The target is a cyclin from a flowering plant (Magnoliopsida).

Target sequence: MEYLALDSDSDFLMESYSSLDLNGLGKGFSECPRVLSVLSSVLEGTVLKNAIALDVTKKQKRLTIFDGLRPPSLCIRQYLERIFEYSSCSPSCFILAYIYMDRFIHQQPEVPLTSLNVHRLLITSVMVAAKFIDDAFFDNAYYAKVGGVSTTEINRLELELLFTLDFRLQVSIVAFQTCCAHLEKEAGGYQIERPPVKLCKLRGVAARKKEDPNDHALVRINRCNAV

Starting nanobody, numbered sequentially along its chain: EVQLVESGGGLVQPGGSLRLSCAASGFTDFGATFIGWVRRAPGKGEELVARILPLKGATSYADSVKGRFTISADISKNTAYLQMNSLRVEDTAVYYCAKLYIKPNSLQLEIDYWGQGTLVTVSS

A model of the two together, with the target as the first chain:
């Protein structure tokens, strides 16, 4: 069991992050909820599918302010883990964020989810979800730091998301549960290859935090079989 | 200017308890800042034993102290605490309060500022 230390920077010990079973007892830092694994698998699959479709059709996609110039250095799974670790938002925020992203994409059918926009959509949607449902949340400057964007940039991203969603952030329990069931099914459908164990390791996963038991409910929803 | 002042160290027998305090000042937003406890044992390097994000109460611990140490914070007093129970001889170290910095594009925290430290000695 590797021990997290501040001077072991690149040694987040990536080999343990994709294995929630290895992390359930082992880290002194924080625990990775299964919802992150399910969500990362679904988003990775969607991005791949869209990249193939764009290449086959040679269709140019419409760019938005969510599009960066190049794919970020952190993969989708690492980015979700960073957001969870440093924002300490409720795991349900990730389900809401997915719902918001899904609604955003459907309002703009010429804007597919891609490796150039998924990260900014993620941090913006999680921030909006946390502000909506969490008891405590941070200002935009903090979420900008977590997301690796400027405060000016995340302010613009927030407005674009909110206006596209017409400020409709409420999600019924039925819609939430339906989304969870959908994500679990789609993760199973993307089992092309088991994700590598290395990479998306959370730093210093410790004994479970004194958070709500939301992780248990989300774990049942996100039965991502280590595809 | 950021200042971190530790207190509560001392001599204790194995199995005993101590509570360390870290009075922080000069923070723009204590609630939105990771605070950690780092220890340096004789002849050994630094070990981050615990950290907290005070606004959320989100904590993390090194495996070596998990279940025995508890970090907490009181935002109204800008103070972090480390409750150390079931102390062992191996816990003997200088304990430093640290302000942690979220490193860009990384899954790593870095130490931004250190306190002067407080000595904890566990011996018969």
């Amino acid at each position: 069991m590797e021990y997290l230390a501040l001077d072991s920077d690149s040694d987040f010990l990536m080999e343990s992050y994709s294995s929630l079973d290895l992390n359930g007892l082992g880290k002194g830092f924080s625990e990775c909820p299964r919802v992150l694994s399910v969500l990362s698998s679904v988003l990775e699959g969607t991005v791949l599918k869209n990249a193939i479709a764009l290449d086959v059709t040679k269709k140019q996609k419409r760019l938005t302010i969510f599009d960066g110039l190049r794919p970020p250095s952190l993969c989708i799974r690492q980015y979700l883990e960073r957001i969870f670790e440093y924002s300490s938002c409720s795991p349900s925020c990730f389900i809401l964020a997915y719902i918001y992203m899904d609604r955003f994409i459907h309002q703009q059918p010429e804007v597919p989810l891609t490796s150039l926009n998924v990260h900014r959509l993620l941090i913006t949607s999680v921030m909006v979800a946390a502000k909506f449902i969490d008891d405590a949340f941070f200002d935009n400057a903090y979420y900008a730091k977590v997301g690796g964007v400027s405060t000016t940039e995340i302010n613009r991203l927030e407005l674009e998301l909110l206006f596209t969603l017409d400020f409709r952030l409420q999600v019924s329990i039925v819609a939430f549960q339906t989304c969870c069931a959908h994500l679990e099914k789609e993760a199973g459908g993307y089992q092309i290859e088991r994700p590598p164990v290395k990479l998306c390791k959370l730093r210093g996963v410790a004994a479970r935090k004194k958070e709500d038991p939301n992780d248990h409910a989300l774990v049942r929803i996100n039965r991502c079989n280590a595809v | 200017e950021v200042q971190l002042v530790e207190s509560g160290g001392g001599l204790v027998q194995p199995g005993g308890s101590l509570r360390l305090s870290c009075a922080a000042s000069g923070f723009t937003d204590f609630g939105a800042t990771f605070i950690g406890w780092v220890r340096r044992a004789p002849g050994k390097g630094e070990e981050l034993v615990a950290r907290i994000l005070p606004l959320k109460g989100a904590t993390s611990y090194a495996d070596s102290v998990k279940g025995r140490f508890t970090i907490s914070a009181d935002i109204s007093k800008n103070t972090a605490y480390l409750q150390m129970n079931s102390l062992r001889v191996e816990d003997t170290a200088v304990y430093y309060c640290a302000k942690l910095y979220i490193k860009p594009n990384s899954l790593q925290l870095e130490i931004d500022y250190w306190g002067q430290g407080t000595l904890v000695t566990v011996s018969s």

All structures and outcomes described here are computational predictions, untested by experiment.

## Trial 1: A32V and I102W

In the variant carrying A32V and I102W, the predicted interaction with the target is greatly weakened. In the starting nanobody, A32 of CDR1 rests against target F138 and Y142, and I102 of CDR3 against target Y86 and Y142. With both side chains enlarged, the binder can no longer be placed reliably. Crowding of this aromatic surface is a plausible cause, though neither substitution can be blamed alone. The starting sequence remains the working design.

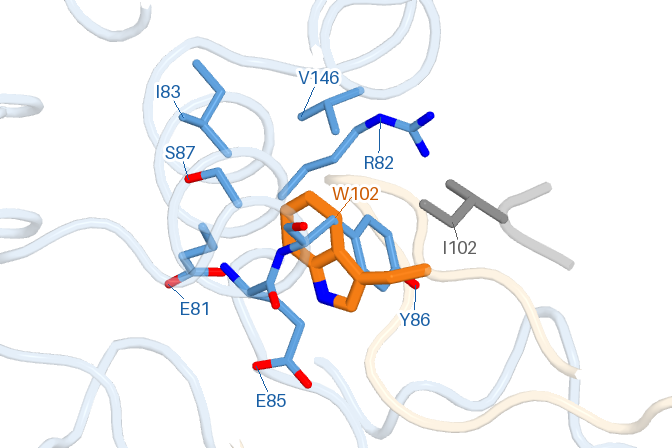
I102W is overlaid on the earlier pose near target E85, Y86 and V146, with the old side chain in gray, the new in orange and target residues in blue. The close-ups each come from a single predicted structure, whose polar contacts are dashed; the text follows the consensus of the predictions, so the two can differ.

## Trial 2: Q108E

Relative to the working design, Q108E is predicted to bind better. The CDR3 glutamine makes a backbone hydrogen bond to target Y86, whereas the glutamate lies against target R203 and forms a salt bridge with it. The pose also adjusts, bringing binder L48 and R51 against target L202, and binder I111 against target V205. A negative charge of similar size to the original side chain probably helps engage this basic target loop. Q108E is carried forward.

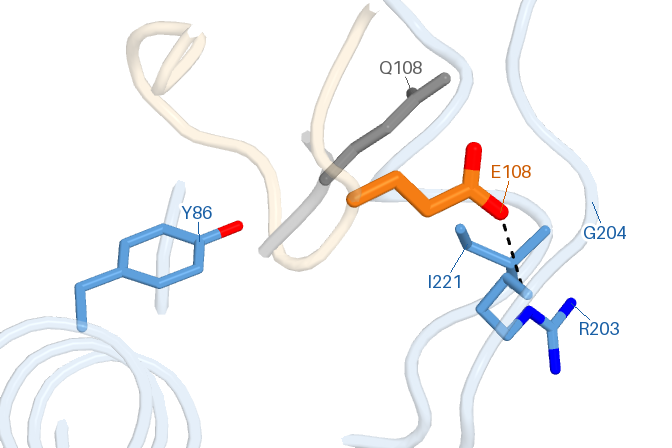
Q108E is shown with target Y86, R203 and G204, the old binder overlaid on the new pose.

## Trial 3: L53G

With L53G, the binder falls far short of the working design in predicted binding. L53 in CDR2 contacts the ring of target F138, and without its side chain no dependable binding arrangement emerges. Glycine removes hydrophobic surface and loosens the backbone, either of which could explain the loss. Leucine is retained.

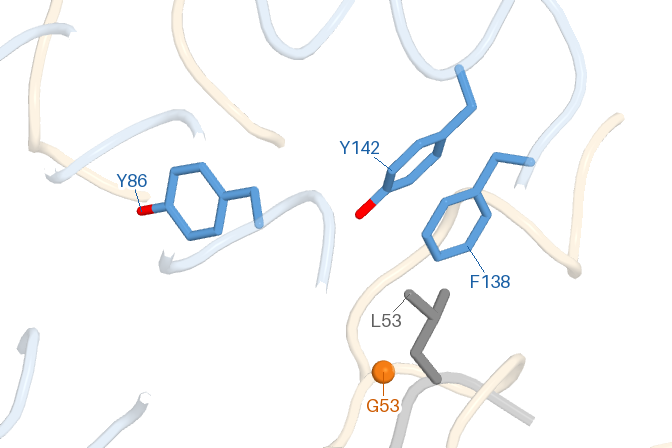
L53G is shown with target Y86, F138 and Y142.

## Trial 4: F34L

Our calculations indicate that F34L strongly disfavors complex formation. F34 in CDR1 sits against target Y86, while the leucine variant yields only an uncertain pose. Because leucine is also hydrophobic, the result suggests that this site depends on the reach or flat aromatic face of phenylalanine. The working design keeps F34.

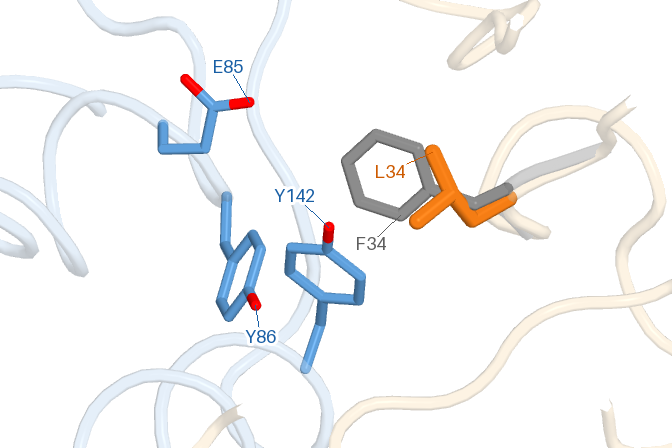
F34L is overlaid on the earlier pose beside target E85, Y86 and Y142.

## Trial 5: N105G and L109P

Applied to the working design, N105G and L109P are together about neutral for predicted binding. In CDR3, N105 only grazes target S73, L74 and R82, and glycine still brushes the latter two. Proline at 109 maintains the contact that leucine makes with target Y86. The binder shifts and gives up some packing against target E85, L202 and R203, with little apparent cost. Neither substitution is adopted.

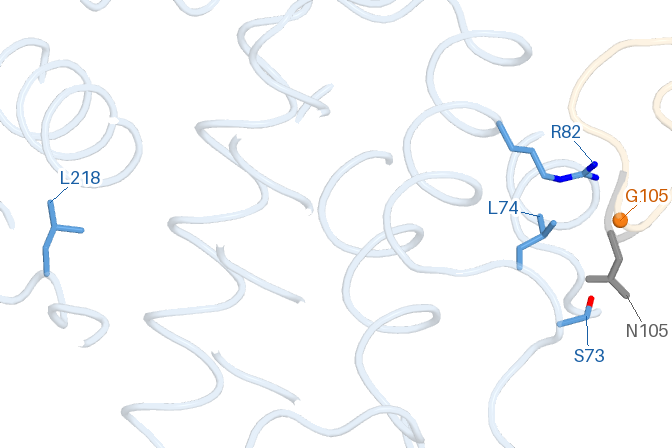
N105G is shown with target S73, L74, R82 and L218.

## Trial 6: Y101F

Introduced into this binder, Y101F is an essentially neutral change for modelled binding. Neither aromatic side chain at this CDR3 position makes a persistent target contact, so the tyrosine hydroxyl appears dispensable. As the pose moves, binder S60 meets target F29 and binder R51 leaves target L202. The working design is unchanged.

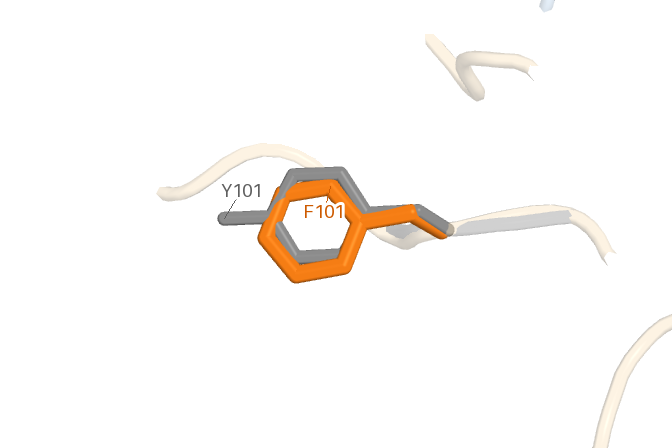
Y101F is shown with the old binder overlaid on the new pose and no target residue close enough to draw.

## Trial 7: Y101D

In the Y101D variant, the computed interaction with the target is strengthened. Aspartate, like tyrosine, has no consistent target partner here, and the altered pose loses the packing of binder E108 against target R203. The contacts therefore do not explain the gain. Since phenylalanine makes little difference, the negative charge or smaller size may be what matters. Y101D joins Q108E in the working design.

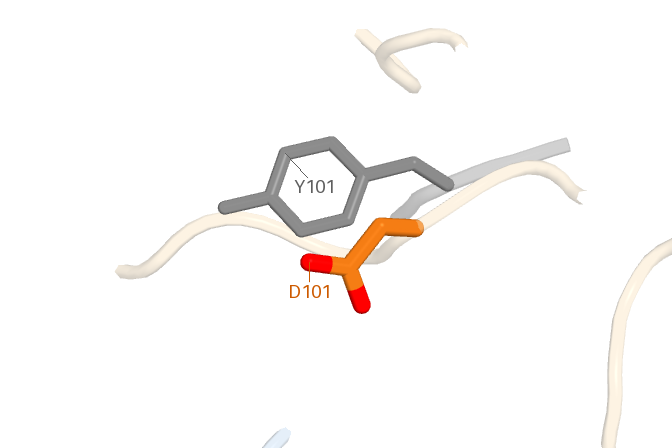
Y101D is shown with no target residue near enough to include.

## Trial 8: I102M and K103I

Compared with the working design, the CDR3 pair I102M and K103I gives better predicted binding. Methionine preserves the contacts of isoleucine with target Y86 and Y142 and extends to K145 and V146, perhaps because its flexible, unbranched chain can follow the surface. Position 103 keeps its hydrogen bond to target R82, which uses the binder backbone and does not require lysine. The pose also changes, allowing a salt bridge between binder E110 and target R208. The contributions of the two substitutions cannot be separated, and both are carried forward.

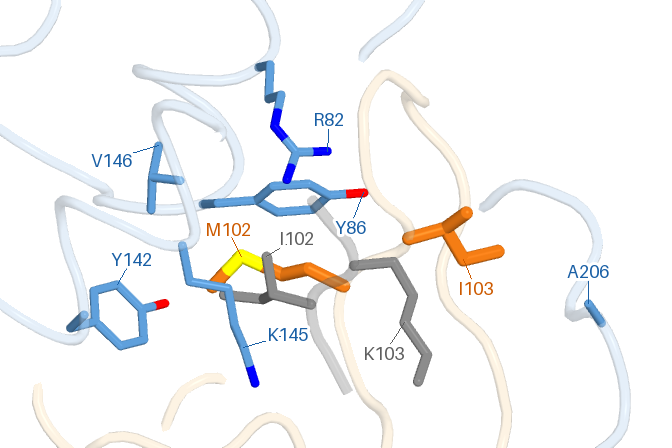
I102M and K103I are shown with target R82, Y86, Y142, K145 and V146, the old binder overlaid on the new pose.

## Trial 9: T59W and N105V

With T59W and N105V, the binder is predicted to underperform the working design. T59 in CDR2 only skims target F29, whereas tryptophan lies against K27 and G28 and adds a hydrogen bond between its backbone and that of K27. Position 105 remains peripheral as valine. In the shifted pose, binder S60 reaches target L202, but binder E110 loses its salt bridge to target R208. New local contacts thus need not improve the whole interface, and both substitutions are discarded.

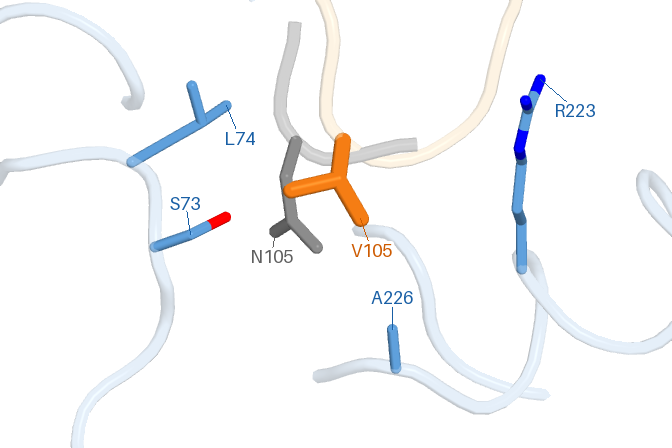
N105V is shown with target S73, L74, R223 and A226.

## Trial 10: L107E and L109W

The calculations indicate that L107E with L109W heavily disfavors formation of the complex. L107 in CDR3 lies along target Q78, E81 and R82 and makes a backbone hydrogen bond to Y86. Glutamate has only glancing contact with target Q78 and R203, and neighboring binder E108 also loses a backbone hydrogen bond to Y86. Tryptophan at 109 stays against target Y86, adding contact with R203 and a main-chain hydrogen bond with A206. Placing an acid near target E81 may be costly, but the bulky tryptophan could also displace the loop. Both leucines are kept.

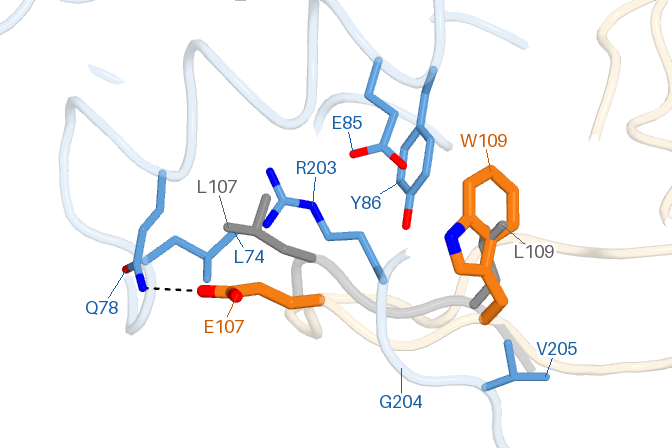
L107E and L109W are shown with target Q78, E85, Y86 and R203.

## Trial 11: I103P

Applied to the working design, I103P disfavors predicted binding. Both isoleucine and proline make the backbone hydrogen bond to target R82, so the contacts offer no explanation. Proline may restrict CDR3 to a less suitable conformation. I103 stays.

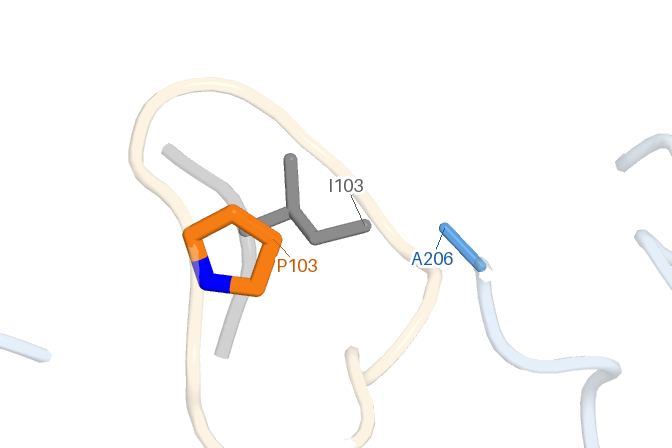
I103P is shown with target A206.

## Trial 12: E110S

Introduced into CDR3, E110S is expected to be roughly neutral for binding. The glutamate forms a salt bridge with target R208, while serine finds no lasting partner in the adjusted pose. This ion pair seems to contribute little, possibly because water competes for both charges. The working design retains E110.

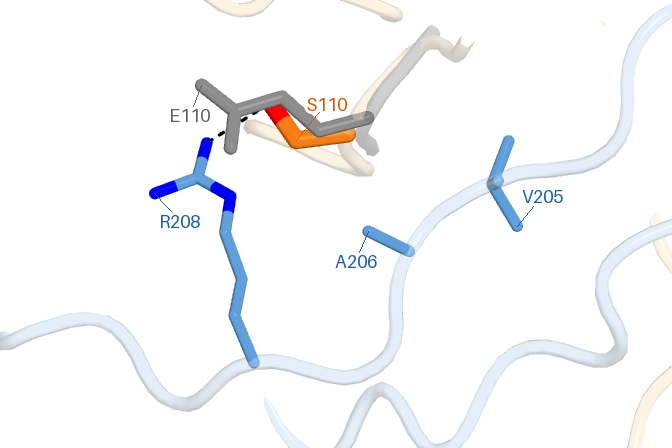
E110S is shown with target V205, A206 and R208.

## Trial 13: R51L

In the R51L variant, the modelled interaction with the target is weakened. R51 in CDR2 both lies against target E85 and forms a salt bridge with it, whereas the shorter, uncharged leucine makes no sustained contact. The binder moves and its I111 meets target A207, which apparently does not compensate for the lost charge pairing. Arginine is retained.

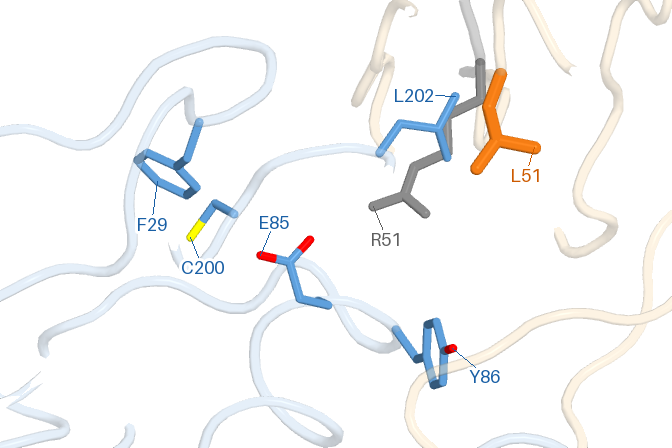
R51L is shown with target F29, E85, Y86 and L202.

## Trial 14: L109F

Set against the working design, L109F is about equivalent in predicted binding. Phenylalanine contacts target Y86 as leucine does, but the surrounding CDR3 contacts rearrange. Binder I103 and S106 gain backbone hydrogen bonds to target Y86, while binder L107 loses its own, along with its contact with target Q78. The salt bridge from binder E110 to target R208 also disappears. These changes appear to balance, and L109F is not adopted.

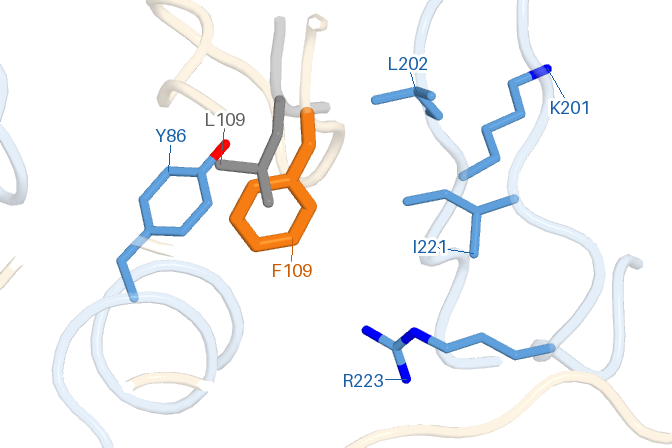
L109F is shown with target Y86, K201, L202 and I221.

## The resulting design and the target's preferences

The best design carries Y101D, I102M, K103I and Q108E, all in CDR3. It is predicted to bind far better than the starting nanobody, and its interface is modelled with confidence.

Final sequence: EVQLVESGGGLVQPGGSLRLSCAASGFTDFGATFIGWVRRAPGKGEELVARILPLKGATSYADSVKGRFTISADISKNTAYLQMNSLRVEDTAVYYCAKLDMIPNSLELEIDYWGQGTLVTVSS

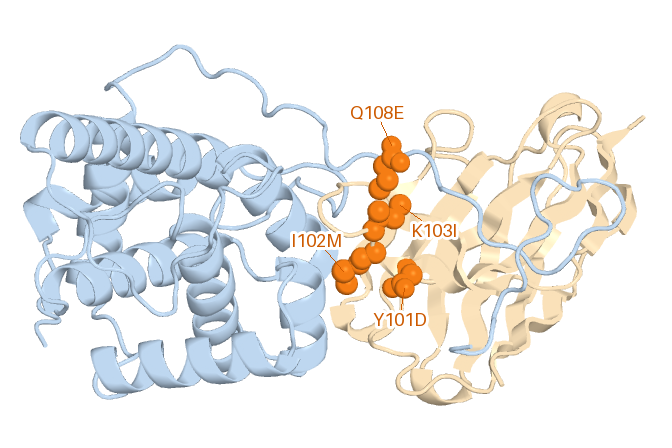
The final complex is shown with the target in pale blue, the binder in pale orange and the side chains that differ from the start as orange spheres.

The predictions favor a closely fitted hydrophobic surface over target Y86, F138 and Y142. The binder supplies this through a small A32, an aromatic F34, leucines at 53 and 55, and a flexible M102. Binder L107 covers the target helix around Q78 to R82, and the CDR3 backbone forms hydrogen bonds with target R82 and Y86.

Around this core, the predictions favor complementary charges, most clearly binder R51 opposite target E85 and binder E108 opposite target R203. Aspartate is also favored at binder position 101, and in the final complex it pairs with target K145, a possible reason for its benefit. Binder K56 pairs with target D134 but is untested, while the charge at binder position 110 appears optional. Position 109 tolerates phenylalanine, and proline in the company of N105G.

The changes to avoid, on these predictions, are shrinking F34 or L53, removing the charge of R51, and placing proline at 103. The pairs A32V with I102W, T59W with N105V, and L107E with L109W are also disfavored, although the responsible member of each remains unresolved.